Engineer: The target is the restriction system protein Mrr-like N-terminal domain-containing protein from Chloroflexota, possibly just one domain of it: MVSSDFNREDIEIAVLRAVIELGEKADIKEIYQRISSHLPKLSQQEVDKVVRWGKESLVQKDELRFNPLGSYDITDSGKLRVKQSSQT

The starting nanobody, numbered sequentially along its chain, is: EVQLVESGGGLVQTGDSLRLSCAASGSILVILNMAWFRQAPGKQRELVARVDWLGRAEYADFAKVRFTISRDTAKQTVYLQMSSLRPEDTAVYYCAVKGVRGRYWGQGTQVTVSS

Analyst: All structures and binding outcomes here come from prediction, and none is measured.

Engineer: In the first round, binder L29 in CDR1 rests against target F6, D10, I11, A14, L39 and V50. Is binding gained or reduced with L29→A?

Analyst: Greatly reduced, the prediction says, with no reliable bound arrangement. Alanine is probably too short to fill this largely hydrophobic patch. The starting design remains the parent sequence.

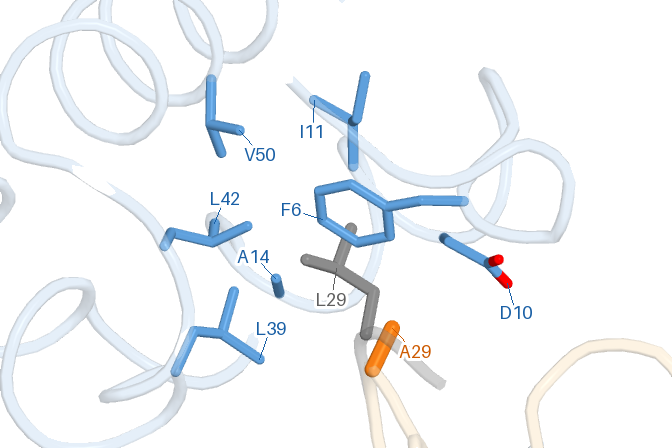
L29→A, with the old side chain gray, the new one orange, and target F6, D10, I11, A14, L39, L42 and V50 blue. Only one of the repeated predictions is pictured each time, with dashes for its possible hydrogen bonds; a bond that most other predictions lack is treated as absent in the text.

Engineer: Binder V30 touches target I13 and A14. Does V30→Q weaken or strengthen binding?

Analyst: It sharply weakens predicted binding, and the binder cannot be placed with confidence. A longer, polar side chain likely suits this nonpolar stretch of helix poorly.

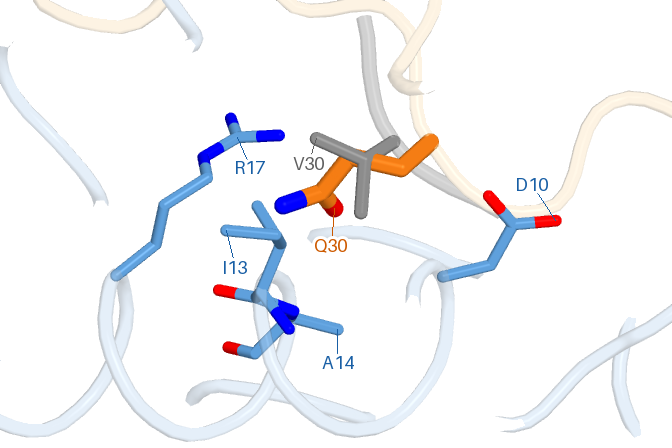
V30→Q beside target D10, I13, A14 and R17.

Engineer: Binder I28 only grazes target L39, while L29 fills the patch around target F6. Does binding get worse or better with I28→Y and L29→Y together?

Analyst: Much worse, most likely, as no convincing complex is predicted. Two bulky rings with hydroxyls may be hard to accommodate there, though neither replacement can be blamed alone.

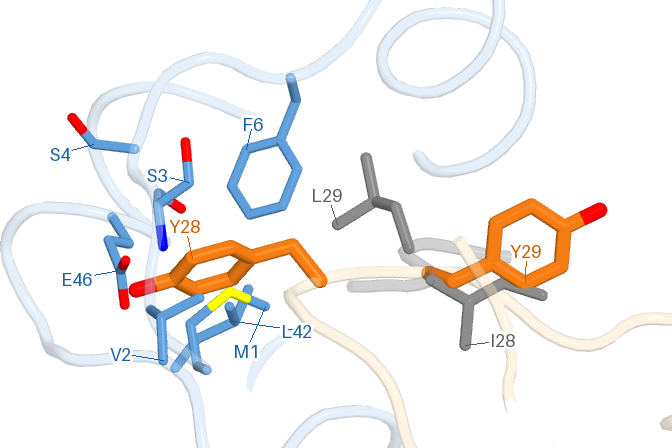
I28→Y and L29→Y laid onto the parent's pose, with target residues including F6, L42 and E46.

Engineer: In CDR2, binder W53 lies against target R17, I20, E21 and V82. I'm thinking about W53→F. Worth it?

Analyst: Probably, yes. A large gain in binding is predicted. F53 keeps the same partners, while binder L54 now reaches target I20 and E21, and binder K98 meets target S86. The smaller ring may let its neighbors settle closer while still covering the nonpolar surface. This becomes the parent sequence.

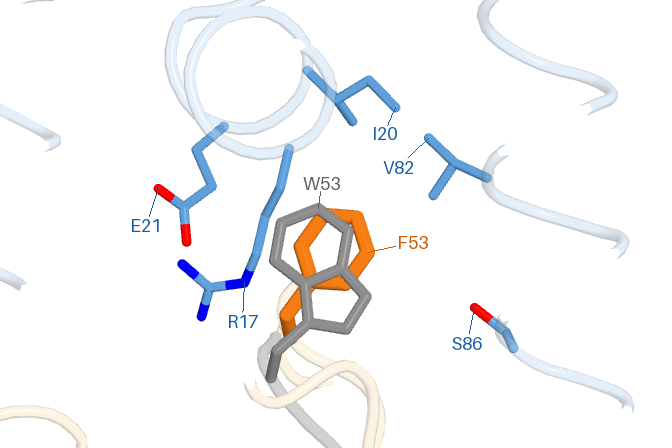
W53→F among target R17, I20, E21, V82 and S86.

Engineer: With binder L54 now against target I20 and E21, does L54→R undermine what the parent sequence does well?

Analyst: Yes, predicted binding falls. R54 keeps I20 but loses E21, despite their opposite charges, and binder K98 comes away from target S86. Leucine's compact nonpolar shape seems more useful than a possible salt bridge, so L54 stays.

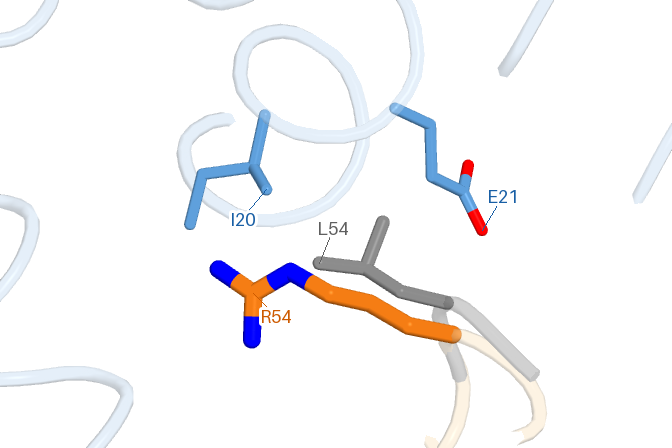
L54→R beside target I20 and E21.

Engineer: Binder L29 currently covers target F6, D10, I11, A14 and L39, and binder V30 meets I13, A14 and R17. Do L29→Y and V30→I improve complementarity?

Analyst: No, modelled binding worsens greatly. Y29 touches target F6, L39 and K41, while I30 shifts to F6, D10 and A14. The pair lets go of target I11 and I13, suggesting that the added bulk displaces the loop.

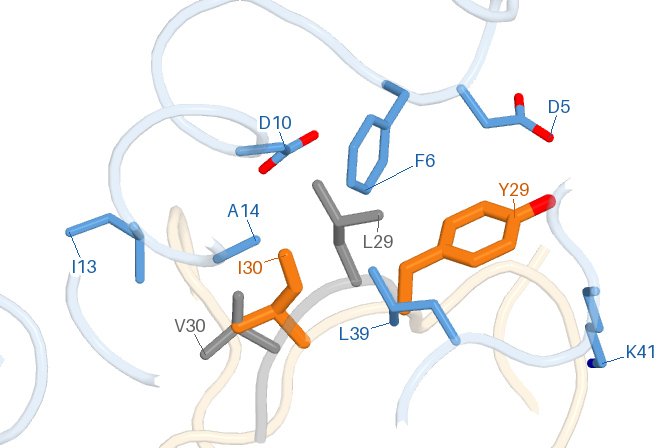
L29→Y and V30→I with target D5, F6, D10, I13, A14, L39 and K41.

Engineer: Binder N33 hydrogen-bonds to the backbone of target S86. Is binding gained or reduced with N33→W?

Analyst: Gained, according to the prediction. W33 keeps that bond and also presses against S86, and the backbone of binder V100 gains a hydrogen bond to target S85. The indole likely helps by offering both a hydrogen-bond donor and a broad surface. W33 joins F53 in the parent sequence.

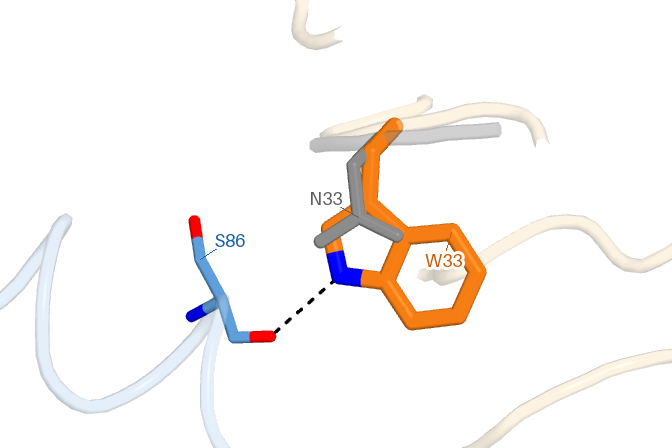
N33→W next to target S86.

Engineer: Binder V30 sits on target I13 and A14, and binder L54 on I20 and E21. Do V30→W and L54→F weaken or strengthen binding?

Analyst: They are predicted to weaken it severely, leaving no dependable pose. Tryptophan may be too large for valine's space against the helix, but this round cannot separate the two replacements.

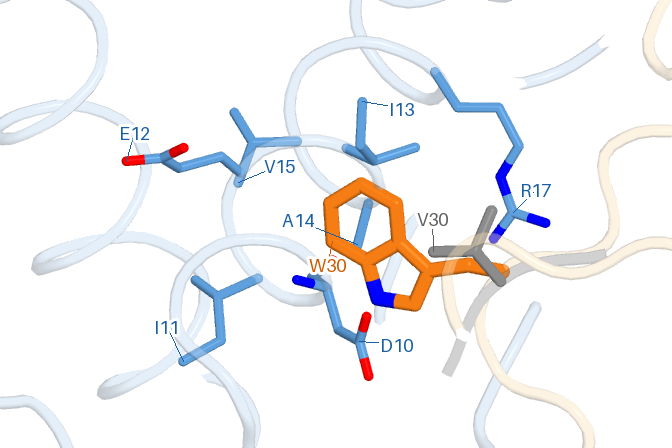
V30→W laid onto the parent's pose, with target D10 through V15 and R17.

Engineer: Binder F53 contacts target R17, I20, E21 and V82. Does binding get worse or better on reverting with F53→W?

Analyst: Worse, by the prediction. W53 has the same partners, but binder L54 loses target I20 and E21, and binder V100 loses its bond to target S85. That supports the idea that the larger ring holds other residues away.

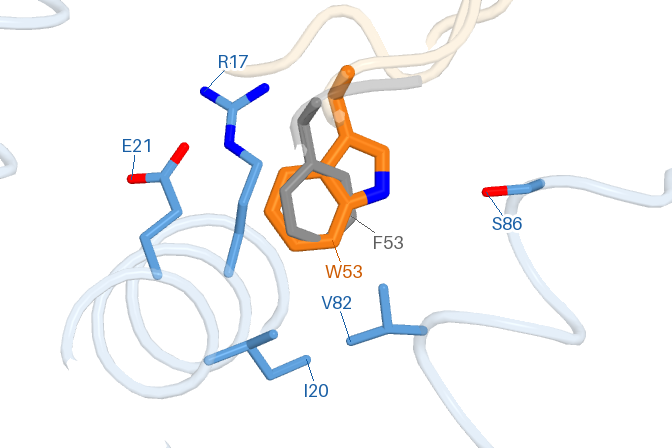
F53→W among target R17, I20, E21, V82 and S86.

Engineer: What about F53→P, at that same site between target R17, I20, E21 and V82? Worth it?

Analyst: Probably not; binding is predicted to fall steeply. P53 touches only R17, binder L54 loses target I20, and binder V100 again loses its hydrogen bond. Proline lacks the ring's reach and may also distort the loop.

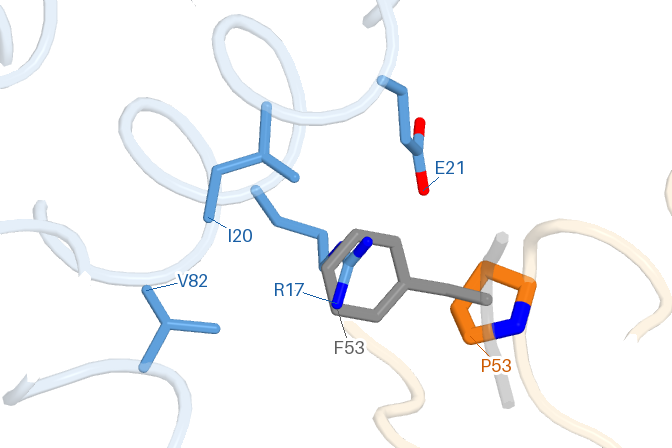
F53→P with target R17, I20, E21 and V82.

Engineer: Binder V30 meets target I13 and A14. In CDR3, K98 bonds to the backbone of target S85 and lies along S86 and T88. Do V30→F and K98→Q undermine the parent sequence?

Analyst: Yes, expected binding drops a long way, and no credible complex emerges. Crowding at position 30 or the loss of lysine's reach and charge could each contribute.

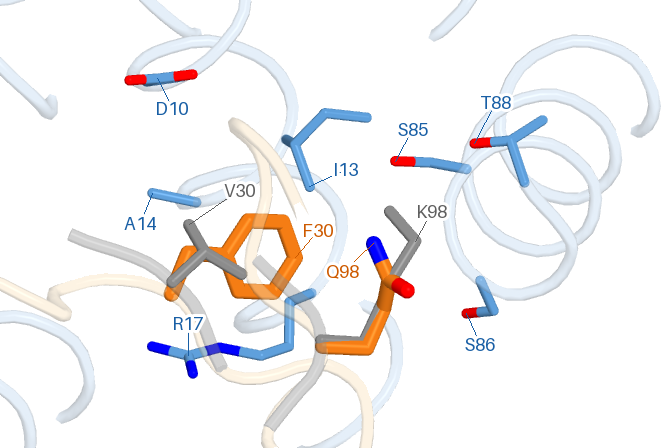
V30→F and K98→Q laid onto the parent's pose, with target D10, I13, A14, R17, S85, S86 and T88.

Engineer: Binder F53 still spans target R17, I20, E21 and V82. Does F53→V improve complementarity?

Analyst: No, computed binding is far worse. V53 retains only R17. Binder T73 picks up target H38, but binder L54 loses target E21 and binder V100 loses its bond to S85. Hydrophobicity alone seems insufficient without a ring to span the site.

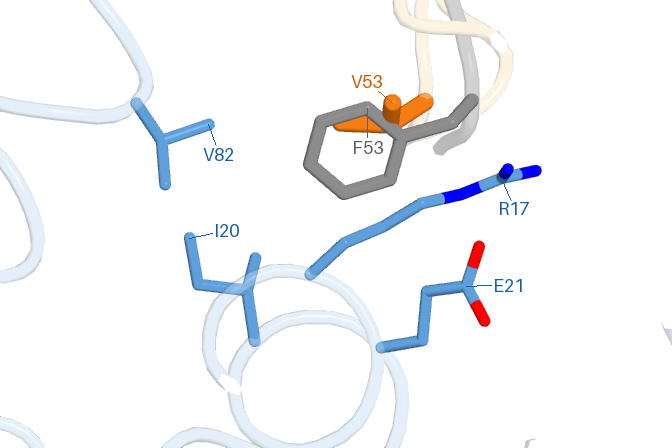
F53→V with target R17, I20, E21 and V82.

Engineer: Binder L32 leans on target S85. Is binding gained or reduced with L32→N?

Analyst: Heavily reduced, in the prediction. N32 bonds to the S85 backbone and touches S86, and other contacts appear, including a salt bridge from binder R101 to target E9. However, binder W33 loses its packing against S86, and binder V100 its bond to S85. The contacts alone don't explain so large a drop.

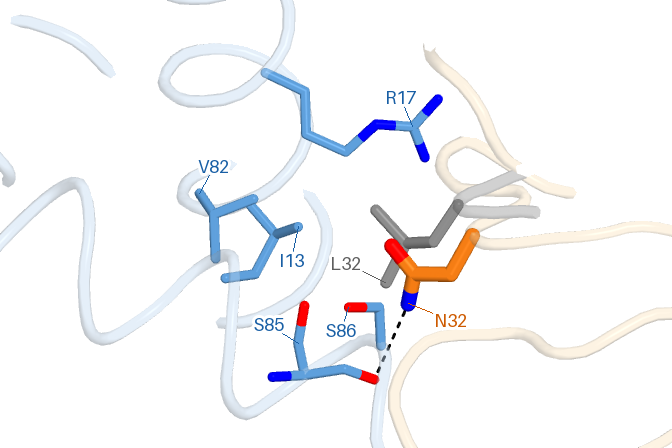
L32→N with target I13, R17, V82, S85 and S86.

Engineer: Binder W33 bonds to and covers target S86, while binder L54 contacts target I20 and E21. Do W33→Y and L54→D weaken or strengthen binding?

Analyst: They weaken predicted binding drastically, and the binder's placement becomes uncertain. Aspartate could be repelled by E21 and offers I20 little, though the tyrosine may share responsibility.

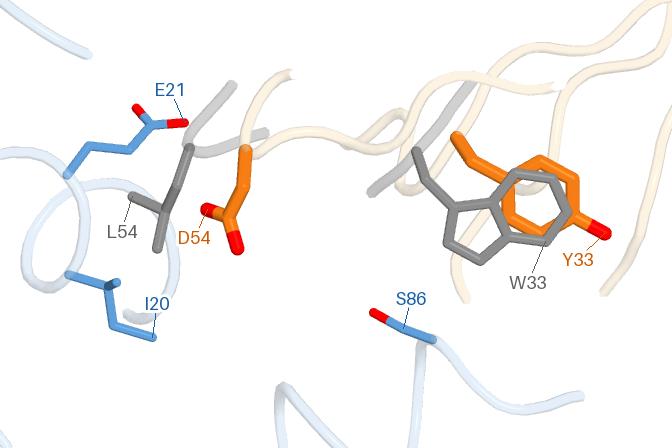
W33→Y and L54→D with target I20, E21 and S86.

Engineer: Binder L29 sits among target F6, D10, I11, A14 and L39. Does binding get worse or better with L29→E?

Analyst: Far worse is the prediction, with no trustworthy pose. Burying a carboxylate among nonpolar residues is probably costly, especially beside the acidic D10.

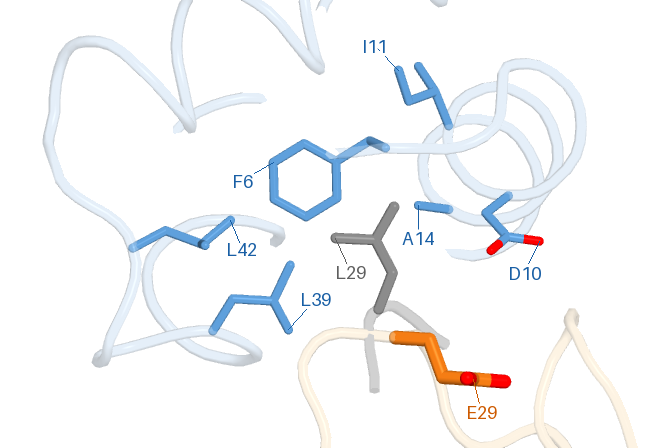
L29→E laid onto the parent's pose, with target F6, D10, I11, A14, L39 and L42.

Engineer: Binder I28 brushes target L39. Binder V100 contacts target E9, D10 and I13, and its backbone bonds to S85. Are I28→L and V100→I worth making?

Analyst: Probably not; a large loss of binding is predicted. L28 has no consistent partner. I100 keeps valine's packing but loses the S85 bond, and binder R101 loses a hydrogen bond to target N7. Even conservative replacements may unsettle the loops, though which matters here is unresolved.

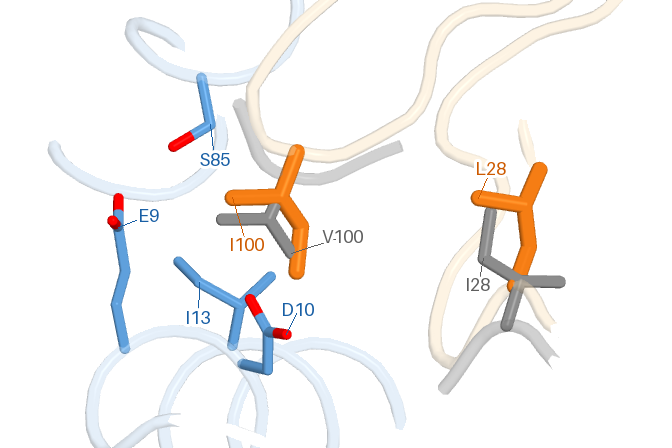
I28→L and V100→I with target E9, D10, I13 and S85.

Engineer: Binder W33 holds target S86, and binder L54 covers target I20 and E21. Do W33→N and L54→K undermine the parent sequence?

Analyst: Yes, modelled binding suffers badly. N33 keeps the backbone bond to S86 without the packing, K54 only skims I20, and binder V100 loses its bond to target S85. Both probably contribute, since asparagine at 33 and a positive charge at 54 each fare worse separately.

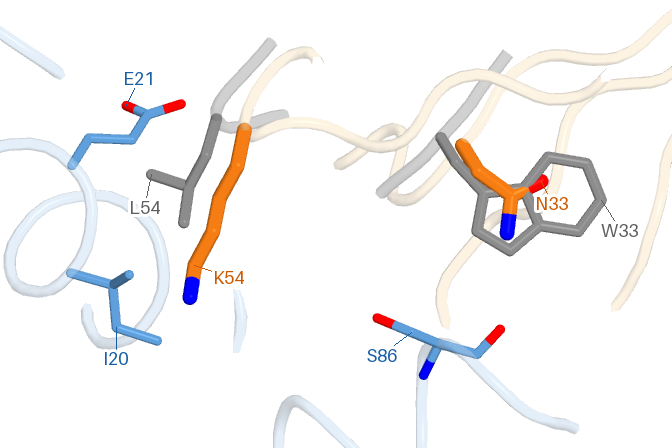
W33→N and L54→K with target I20, E21 and S86.

Engineer: Binder S27 has no lasting target contact, and I28 just reaches target L39. Do S27→T and I28→F improve complementarity?

Analyst: Yes, predicted binding improves. T27 lightly touches target L39, K41 and L42, while F28 settles against F6, D10, I11, A14, L39, L42 and V50. Binder L29 gives up F6, D10 and I11, so the ring appears to take over the hydrophobic patch. That may explain the gain, but the credit belongs to the pair, and both enter the parent sequence.

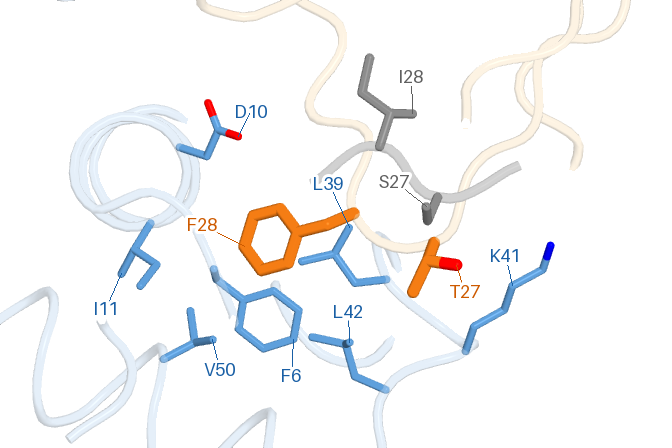
S27→T and I28→F with target F6, D10, I11, L39, K41, L42 and V50.

Engineer: Which design is best overall?

Analyst: The one carrying S27→T, I28→F, N33→W and W53→F. Its interface is confidently modelled, and it is predicted to bind far better than the start: EVQLVESGGGLVQTGDSLRLSCAASGTFLVILWMAWFRQAPGKQRELVARVDFLGRAEYADFAKVRFTISRDTAKQTVYLQMSSLRPEDTAVYYCAVKGVRGRYWGQGTQVTVSS

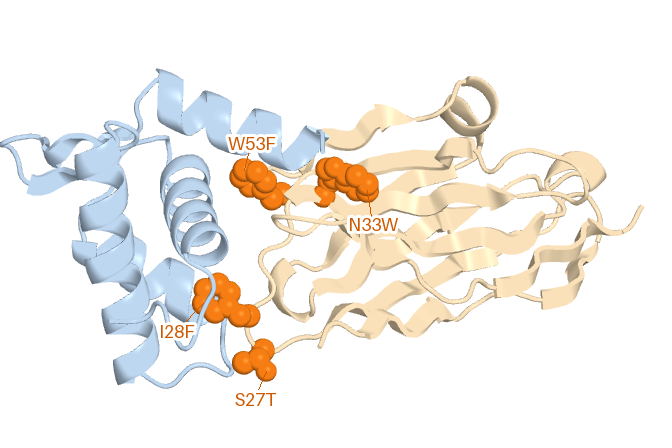
The final complex, with the target pale blue, the binder pale orange and side chains that differ from the start as orange spheres.

Engineer: What does this target want from a binder?

Analyst: The predictions favor a substantial nonpolar side chain in the patch around target F6, I11 and L39, supplied first by binder L29 and then by F28, with T27 alongside. At binder position 53 they favor phenylalanine over tryptophan, and strongly over valine or proline, with L54 next to it on target I20 and E21.

Along the helix carrying target I13, they favor the binder's compact V30 and V100, with a backbone bond from binder I31 to target R17 and a salt bridge from binder R101 to target D10. Around target S85 and S86, they favor a nonpolar L32 and the combined packing and hydrogen bonding of W33 and K98. Support is weaker for K98 and V100, which change only in paired replacements, and I31 and R101 are never varied.

They argue against shrinking or charging position 29 while it fills the patch, polar side chains at 30 or 32, and charge at 54. Extra bulk at 30 also looks unfavorable, although the larger hydrophobic residues there appear only alongside other replacements.